Designing an antibody Fv against PilT

The target was a sequence from Pseudomonadota listed as the pilus retraction motor protein PilT, possibly a single domain of it. The site was a largely helical surface, flanked by loops, that mixed hydrophobic and charged side chains.

Target sequence: MRLLLDTHVLLWWLGDSPRLGPKARACFQRNDDELYASIVSLWEVAIKSRTGKIDATASLVAAHLADSAIPILPVELGHLNLLEQLPLIHRDPFDRMLVAQSLALSATIMTDDAMIGAYGVPTIAARE

Starting Fv: VH: QVQLVQSGAEVKKPGASVKVSCKASGYTFTSQKINWMRQAPGQGLEWMGWILVRYGRTTYADKFQGRVTFTLDTSISTAYMELSRLRSDDTAVYYCARFYLSLRSPKYGLDIWGQGTLVTVSS VL: DVVMTQSPLSLPVTLGQPASISCRSSQSLDKNGGIILLHWYLQKPGQSPQLLIYLVSNRASGVPDRFSGSGSGTDFTLKISRVEAEDVGVYYCMQMMHHPKTFGQGTKLEIK

This is the structural model for those sequences.
Amino acid sequence: MRLLLDTHVLLWWLGDSPRLGPKARACFQRNDDELYASIVSLWEVAIKSRTGKIDATASLVAAHLADSAIPILPVELGHLNLLEQLPLIHRDPFDRMLVAQSLALSATIMTDDAMIGAYGVPTIAARE
Amino acid sequence: QVQLVQSGAEVKKPGASVKVSCKASGYTFTSQKINWMRQAPGQGLEWMGWILVRYGRTTYADKFQGRVTFTLDTSISTAYMELSRLRSDDTAVYYCARFYLSLRSPKYGLDIWGQGTLVTVSS
Amino acid sequence: DVVMTQSPLSLPVTLGQPASISCRSSQSLDKNGGIILLHWYLQKPGQSPQLLIYLVSNRASGVPDRFSGSGSGTDFTLKISRVEAEDVGVYYCMQMMHHPKTFGQGTKLEIK
């Protein structure tokens, strides 16, 4: 299956965080599951690293993704078209782009954010 | 002290399999990747793949796909490489090496290598 | 596969003199204009390889400052400002940007 990781789950995966629960770990142990990151998550890291809210740099995150053979999805026009059709459930532009990209990729989002689930896309909880 | 200790030399016949062990000590085994390389006599280094120890997730170089399997026994901090359907051109020294990860600072690369395991394939 | 081509393959050097080793990749390693996963290793006679330089130009722990790395794109260089007897061995460049990860053929450094 295709799994798109939200920003915190991505950082937990890369850092081997104990916060990842059994369901998330089971997904990561399957070699035929395709893991994806979004350029929007790297954007969020870059912004929040500067304010101290995230203890990582976007360039180091990108280096580890390349080493781990995890593709970084760019923003494409088709993603923007899907974004324009999303209901206005909340204002987080990072989350809304992840939802649009998950629809375009037919991917499940791994996230603990209930607001992402409210869009009706497939999700897997990271801490469970 | 941080180290990787590999199993001893092996002599095998063509068509057999070999399983090389790599035991870690002096660091938290589950927080790192283990890479496997080989070096044929008088030749350079060849990357075979890695295993992400915490999850058991593997990546193999295409050349070895279908013949190599990486496994773990985390209770004894040990990684294994098994190579099947051995040929004479599989004669090499096989190395394990750990890959260190930091998201804050640029510490990077295969920083600790095992001592190597000679596998000889001859009839 | 990304081919890593080292030059020279054999490098006899007089003690105290500089040495330079070139490594060229068949594809650019500047994938995102960011970090370049290009590393250098030394394999001393009878030993396992050891990390010298990571991410083009960073010295690994315990590596003397006479070693330096540079480069971008497809062209990378390892320099030793003053060769010492302990520097004898085979030097490898390695790229980890593209699958599969690949090494150069090696450069054997010897004292004349």
């Amino acid at each position: 299956m295709r799994l798109l990781l939200d920003t915190h789950v991505l950082l937990w995966w890369l850092g081997d965080s104990p916060r990842l629960g059994p369901k998330a770990r089971a997904c990561f142990q399957r070699n035929d599951d395709e893991l994806y990151a979004s350029i929007v998550s790297l954007w969020e890291v870059a912004i929040k690293s500067r304010t101290g809210k995230i203890d990582a740099t976007a360039s180091l995150v990108a280096a580890h993704l390349a080493d781990s053979a995890i593709p970084i999805l760019p923003v494409e026009l088709g993603h923007l078209n899907l974004l324009e059709q999303l209901p206005l459930i909340h204002r987080d532009p990072f989350d809304r782009m992840l939802v649009a990209q998950s629809l375009a990729l037919s991917a499940t989002i791994m996230t603990d954010d209930a607001m992402i689930g409210a869009y009706g896309v497939p999700t897997i909880a990271a801490r469970e | 002290q941080v180290q990787l200790v590999q199993s001893g030399a092996e002599v095998k016949k063509p068509g057999a399999s070999v399983k090389v062990s790599c035991k870690a000590s002096g660091y938290t085994f589950t927080s790192q990747k283990i890479n496997w390389m080989r070096q044929a006599p008088g030749q350079g280094l060849e990357w075979m793949g890695w295993i992400l120890v915490r999850y058991g997730r593997t990546t193999y170089a295409d050349k070895f796909q279908g013949r190599v399997t990486f496994t773990l026994d985390t209770s004894i901090s040990t990684a294994y490489m098994e190579l099947s359907r051995l040929r004479s051109d599989d004669t090499a020294v096989y190395y394990c090496a750990r890959f260190y990860l930091s998201l804050r600072s640029p510490k990077y690369g295969l920083d600790i290598w095992g001592q190597g395991t000679l596998v000889t394939v001859s009839s | 596969d990304v081919v890593m081509t080292q030059s020279p393959l054999s490098l006899p050097v007089t003690l105290g003199q500089p040495a330079s080793i070139s490594c060229r990749s068949s594809q650019s390693l500047d994938k995102n204009g960011g970090i370049i996963l290009l590393h250098w290793y030394l394999q001393k006679p009878g030993q396992s390889p050891q990390l010298l330089i990571y991410l083009v130009s960073n010295r690994a722990s315990g590596v003397p400052d006479r070693f330096s790395g540079s480069g971008s794109g497809t062209d990378f260089t390892l320099k030793i400002s003053r060769v010492e007897a302990e520097d004898v061995g085979v030097y490898y460049c390695m790229q980890m940007m593209h699958h599969p990860k690949t090494f150069g053929q090696g450069t054997k450094l010897e004292i004349k």

Binder residues are marked VH or VL and numbered sequentially along each chain; unmarked residues belong to the target. All structures and binding outcomes here came from prediction, and none was measured. Each step mutated the parent sequence, the best design up to that point, and was compared with it.

1. VL I35M left predicted binding about unchanged, so the parent sequence stayed. In CDR-L1, methionine lay against S59, L60 and A63 just as isoleucine had, suggesting that this helical patch accepted more than one hydrophobic shape.

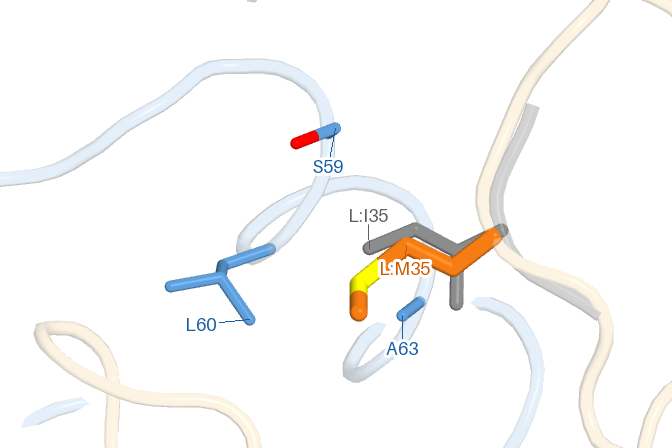
VL I35M, with the old side chain in gray, the new one in orange, and target residues S59, L60 and A63 in blue. Throughout, dashed lines are the polar contacts of just the one model drawn; the discussion ignores those that don't recur across predictions.

2. The VH R57W variant's predicted affinity decreased sharply, and the mutation was dropped. The CDR-H2 arginine had hydrogen-bonded to the backbone of F28, R30 and D33 while resting against L35. The variant could not be placed reliably, so its contacts were unknown, but a rigid indole with one donor was unlikely to replace those bonds.

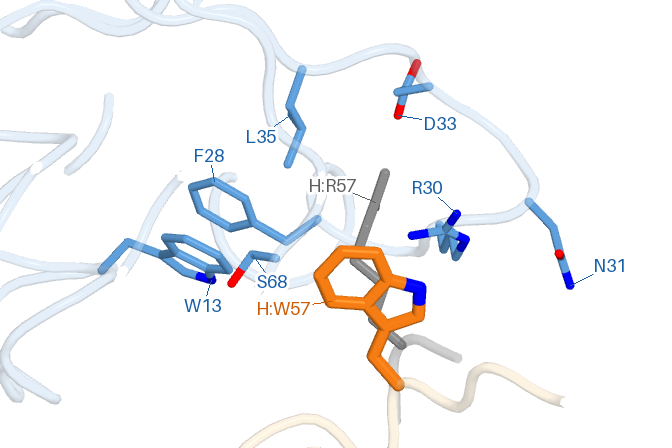
VH R57W beside target residues F28, R30, D33 and L35.

3. Modelled binding under VH L103F was impaired, and leucine was kept. From CDR-H3, it had nestled against L14, V61 and H64 and made a main-chain hydrogen bond with T57. Phenylalanine may have been too bulky, although no dependable structure emerged to show this.

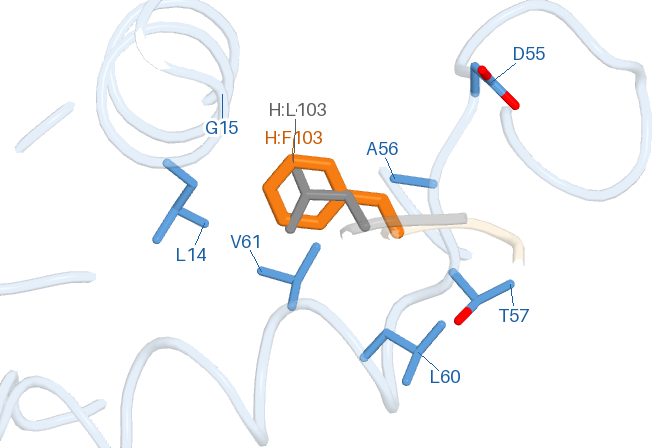
VH L103F near target residues L14, T57 and V61.

4. The mutation VL M96S brought a predicted improvement and entered the parent sequence. Both CDR-L3 side chains only grazed A66 and D67. Elsewhere, VH Y108 gained a hydrogen bond and packing with D67, and VL K101 gained a salt bridge to it, while VL L37 lost its packing there. The smaller residue probably helped indirectly, letting other side chains settle around this aspartate.

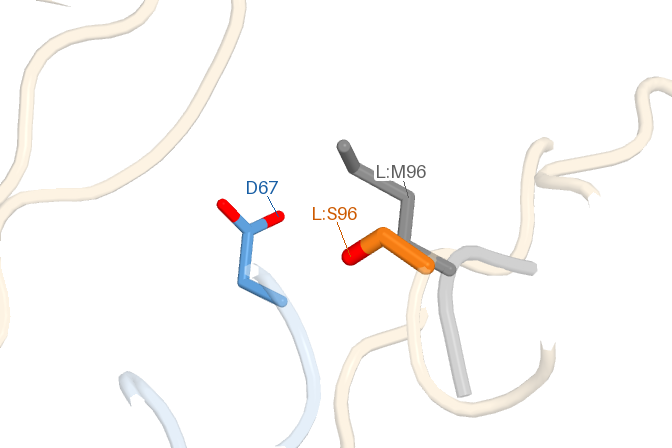
VL M96S with target residue D67.

5. VH R57S with VH S102R underperformed the parent sequence in predicted binding and was set aside. Serine at VH 57 merely brushed F28, giving up arginine's three hydrogen bonds, and VH T58 lost its backbone bond to N31. VH 102, in CDR-H3, hardly reached L60 before or after. Losing VH R57 was the likelier cause, though neither mutation was tested alone.

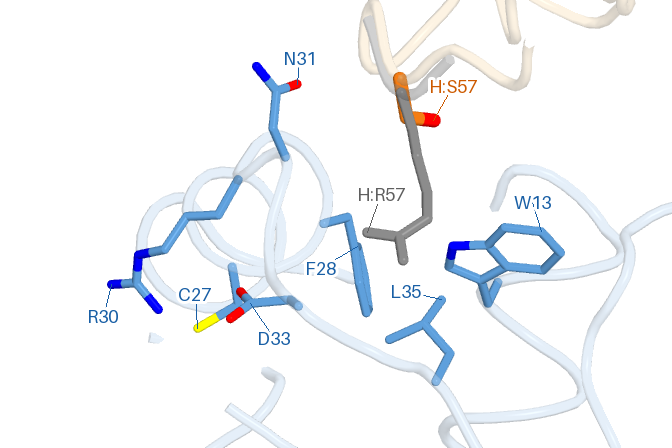
VH R57S among target residues F28, R30, N31 and D33.

6. In the VH R57L variant, the computed interaction was weakened, so arginine stayed. Leucine made only glancing contact with W13 and F28, and hydrogen bonds from VH W50 to D67 and from the VH T58 backbone to N31 disappeared. With aromatic, small polar and aliphatic replacements all faring worse, the position seemed to need arginine's reach and multiple donors.

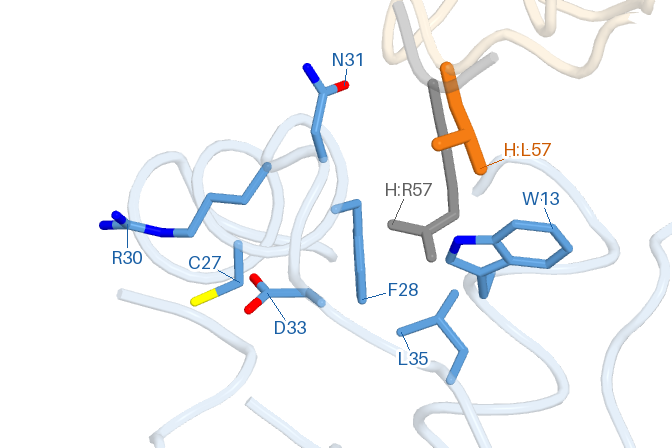
VH R57L with target residues W13, F28, R30 and D33.

7. VH S102E left predicted binding essentially unchanged and was not adopted. Serine had skimmed L60, whereas glutamate bonded to H64 through its backbone. That bond needed no particular side chain, and serine had made it in the starting design.

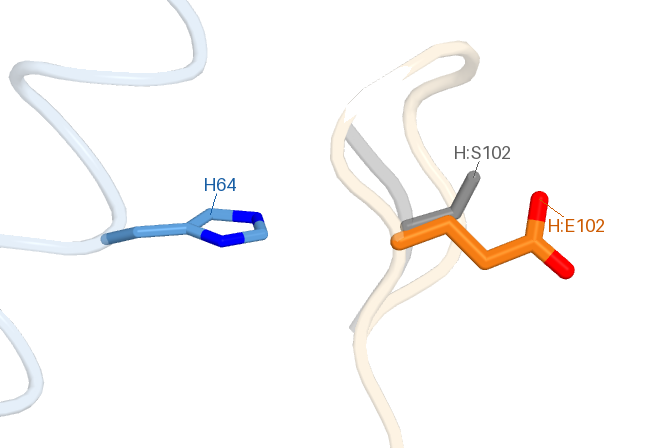
VH S102E next to target residue H64.

8. With VH Y55E and VL M97W together, predicted affinity decreased greatly, and both were discarded. The CDR-H2 tyrosine had lain against W13, R25 and F28. Glutamate hydrogen-bonded to W13, formed a salt bridge with R25 and contacted F28 and Q29, while the CDR-L3 tryptophan pressed on A66, which methionine had scarcely met. These contacts did not explain the decline. Burying a charge in place of a ring may have been costly, but so may the tryptophan's bulk.

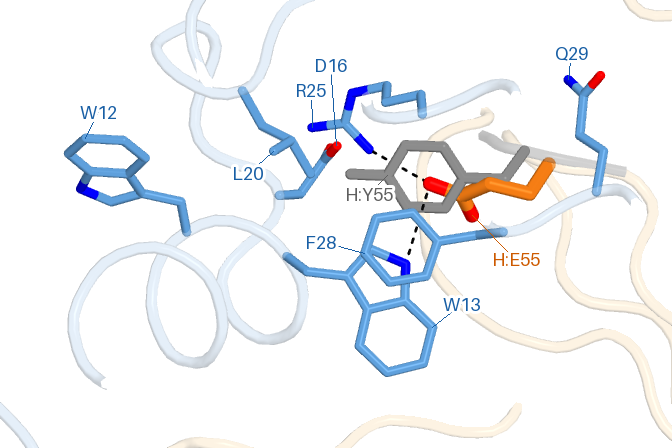
VH Y55E among target residues W13, R25, F28 and Q29.

9. Expected binding under VH S102T was roughly preserved, and the parent sequence stood. Threonine, like serine, had only marginal contact with L60. Together with the glutamate result, this suggested that the side chain contributed little.

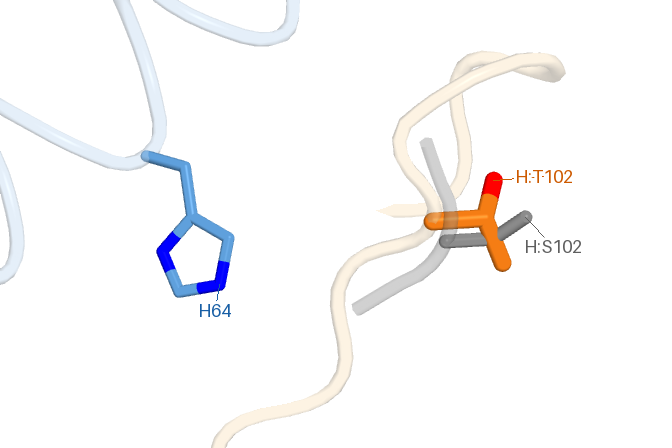
VH S102T alongside target residue H64.

10. The mutation VH Y108F gave a large predicted improvement and was carried forward. The CDR-H3 tyrosine had touched and hydrogen-bonded to D67; phenylalanine gave up that bond but packed along L60, A63, H64 and D67. VH F99 also gained contact with H64, and VH S31 a hydrogen bond to D16, although VH W50 lost its bond to D67. Removing the hydroxyl apparently let the ring lie more fully against the helix, while D67 still had lysine partners.

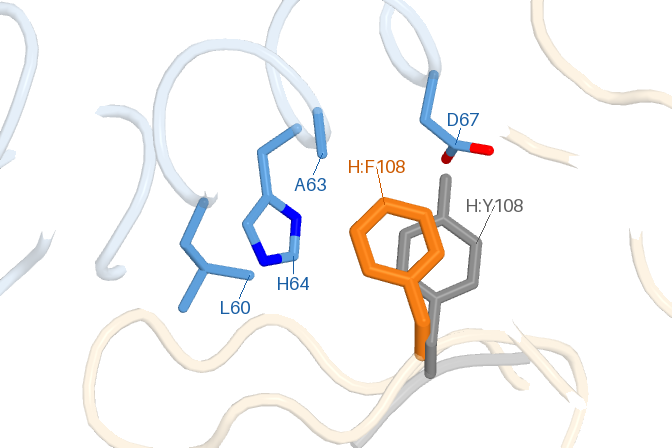
VH Y108F with target residues L60, A63, H64 and D67.

11. VH T58F with VH F108Y fell below the parent sequence in modelled binding and was not kept. In CDR-H2, phenylalanine retained the backbone bond to N31 but traded threonine's side-chain bond for packing. The restored tyrosine lost the broad helix contact and only grazed D67. Step 10 pointed to this reversal as a cause, while the effect of VH T58F remained unresolved.

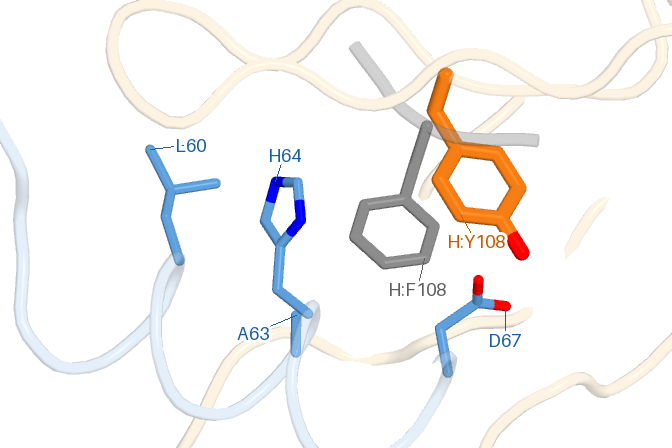
VH F108Y beside target residues L60, A63, H64 and D67.

12. In the variant carrying VL I35L and VL M97Q, the predicted interaction was strengthened, and both joined the parent sequence. Isoleucine by then contacted S59 and A63, and leucine added L60. Glutamine, like methionine, stayed at the fringe of A66. A closer hydrophobic fit was plausible, but neither mutation could be credited alone.

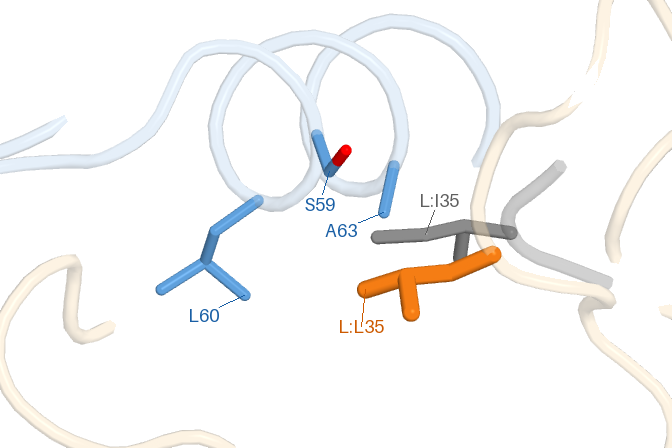
VL I35L near target residues S59, L60 and A63.

13. VH W50Y with VH F108P weakened predicted binding, and the pair was dropped. The CDR-H2 tryptophan had bonded to the D67 backbone in this parent and leaned on S68; tyrosine bonded to the S68 backbone instead. Proline made no lasting target contact where phenylalanine had covered A63, H64 and D67. Losing that ring probably hurt, though the two effects were not separated.

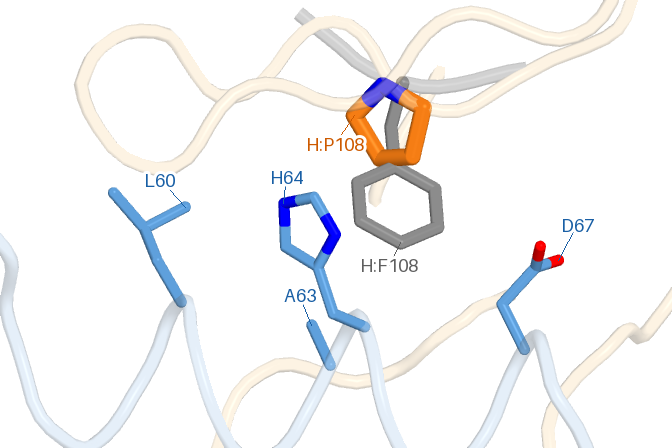
VH F108P with target residues L60, A63, H64 and D67.

14. The VH T58Q variant's computed affinity was about maintained, and threonine stayed. Glutamine kept a side-chain hydrogen bond to N31 and added one through its backbone, so either polar residue appeared adequate beside this loop.

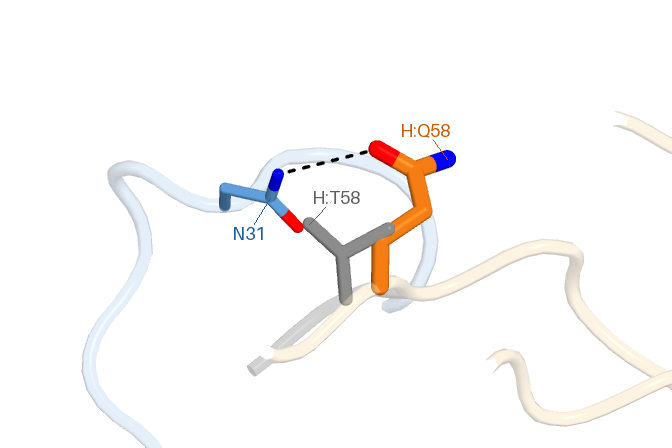
VH T58Q next to target residue N31.

The best design came from step 12 and carried VH Y108F, VL I35L, VL M96S and VL M97Q. It was predicted to bind far better than the starting Fv, with a confidently modelled interface.

Final Fv: VH: QVQLVQSGAEVKKPGASVKVSCKASGYTFTSQKINWMRQAPGQGLEWMGWILVRYGRTTYADKFQGRVTFTLDTSISTAYMELSRLRSDDTAVYYCARFYLSLRSPKFGLDIWGQGTLVTVSS VL: DVVMTQSPLSLPVTLGQPASISCRSSQSLDKNGGLILLHWYLQKPGQSPQLLIYLVSNRASGVPDRFSGSGSGTDFTLKISRVEAEDVGVYYCMQSQHHPKTFGQGTKLEIK

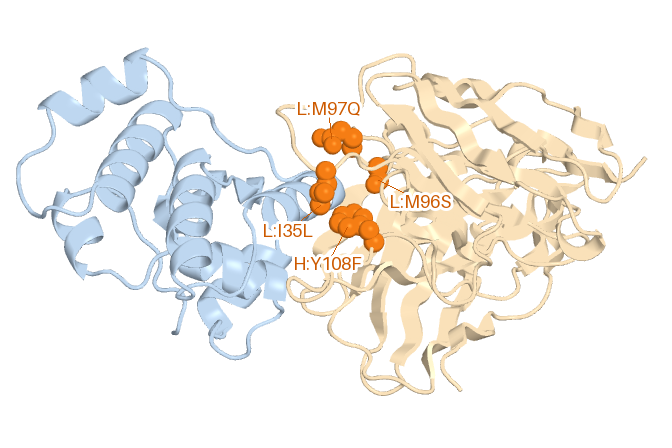
The final complex, with the target in pale blue, the binder in pale orange and side chains differing from the start as orange spheres.

Overall, the predictions favored nonpolar packing along the target helix from S59 to S68: phenylalanine at VH 108 and an aliphatic residue at VL 35. They also favored a small serine at VL 96, which joined VH K33 and VL K101 as polar partners of D67. Elsewhere, the preferred designs kept arginine at VH 57 for the backbone of F28, R30 and D33, leucine at VH 103 against L14 and V61, and tyrosine at VH 55 against W13 and F28. VH 58 and VH 102 tolerated some polar exchanges. The predictions argued against replacing VH R57, putting phenylalanine at VH 103 or restoring the hydroxyl at VH 108. They also disfavored VH Y55E with VL M97W, and VH W50Y with VH F108P, which were judged only as pairs.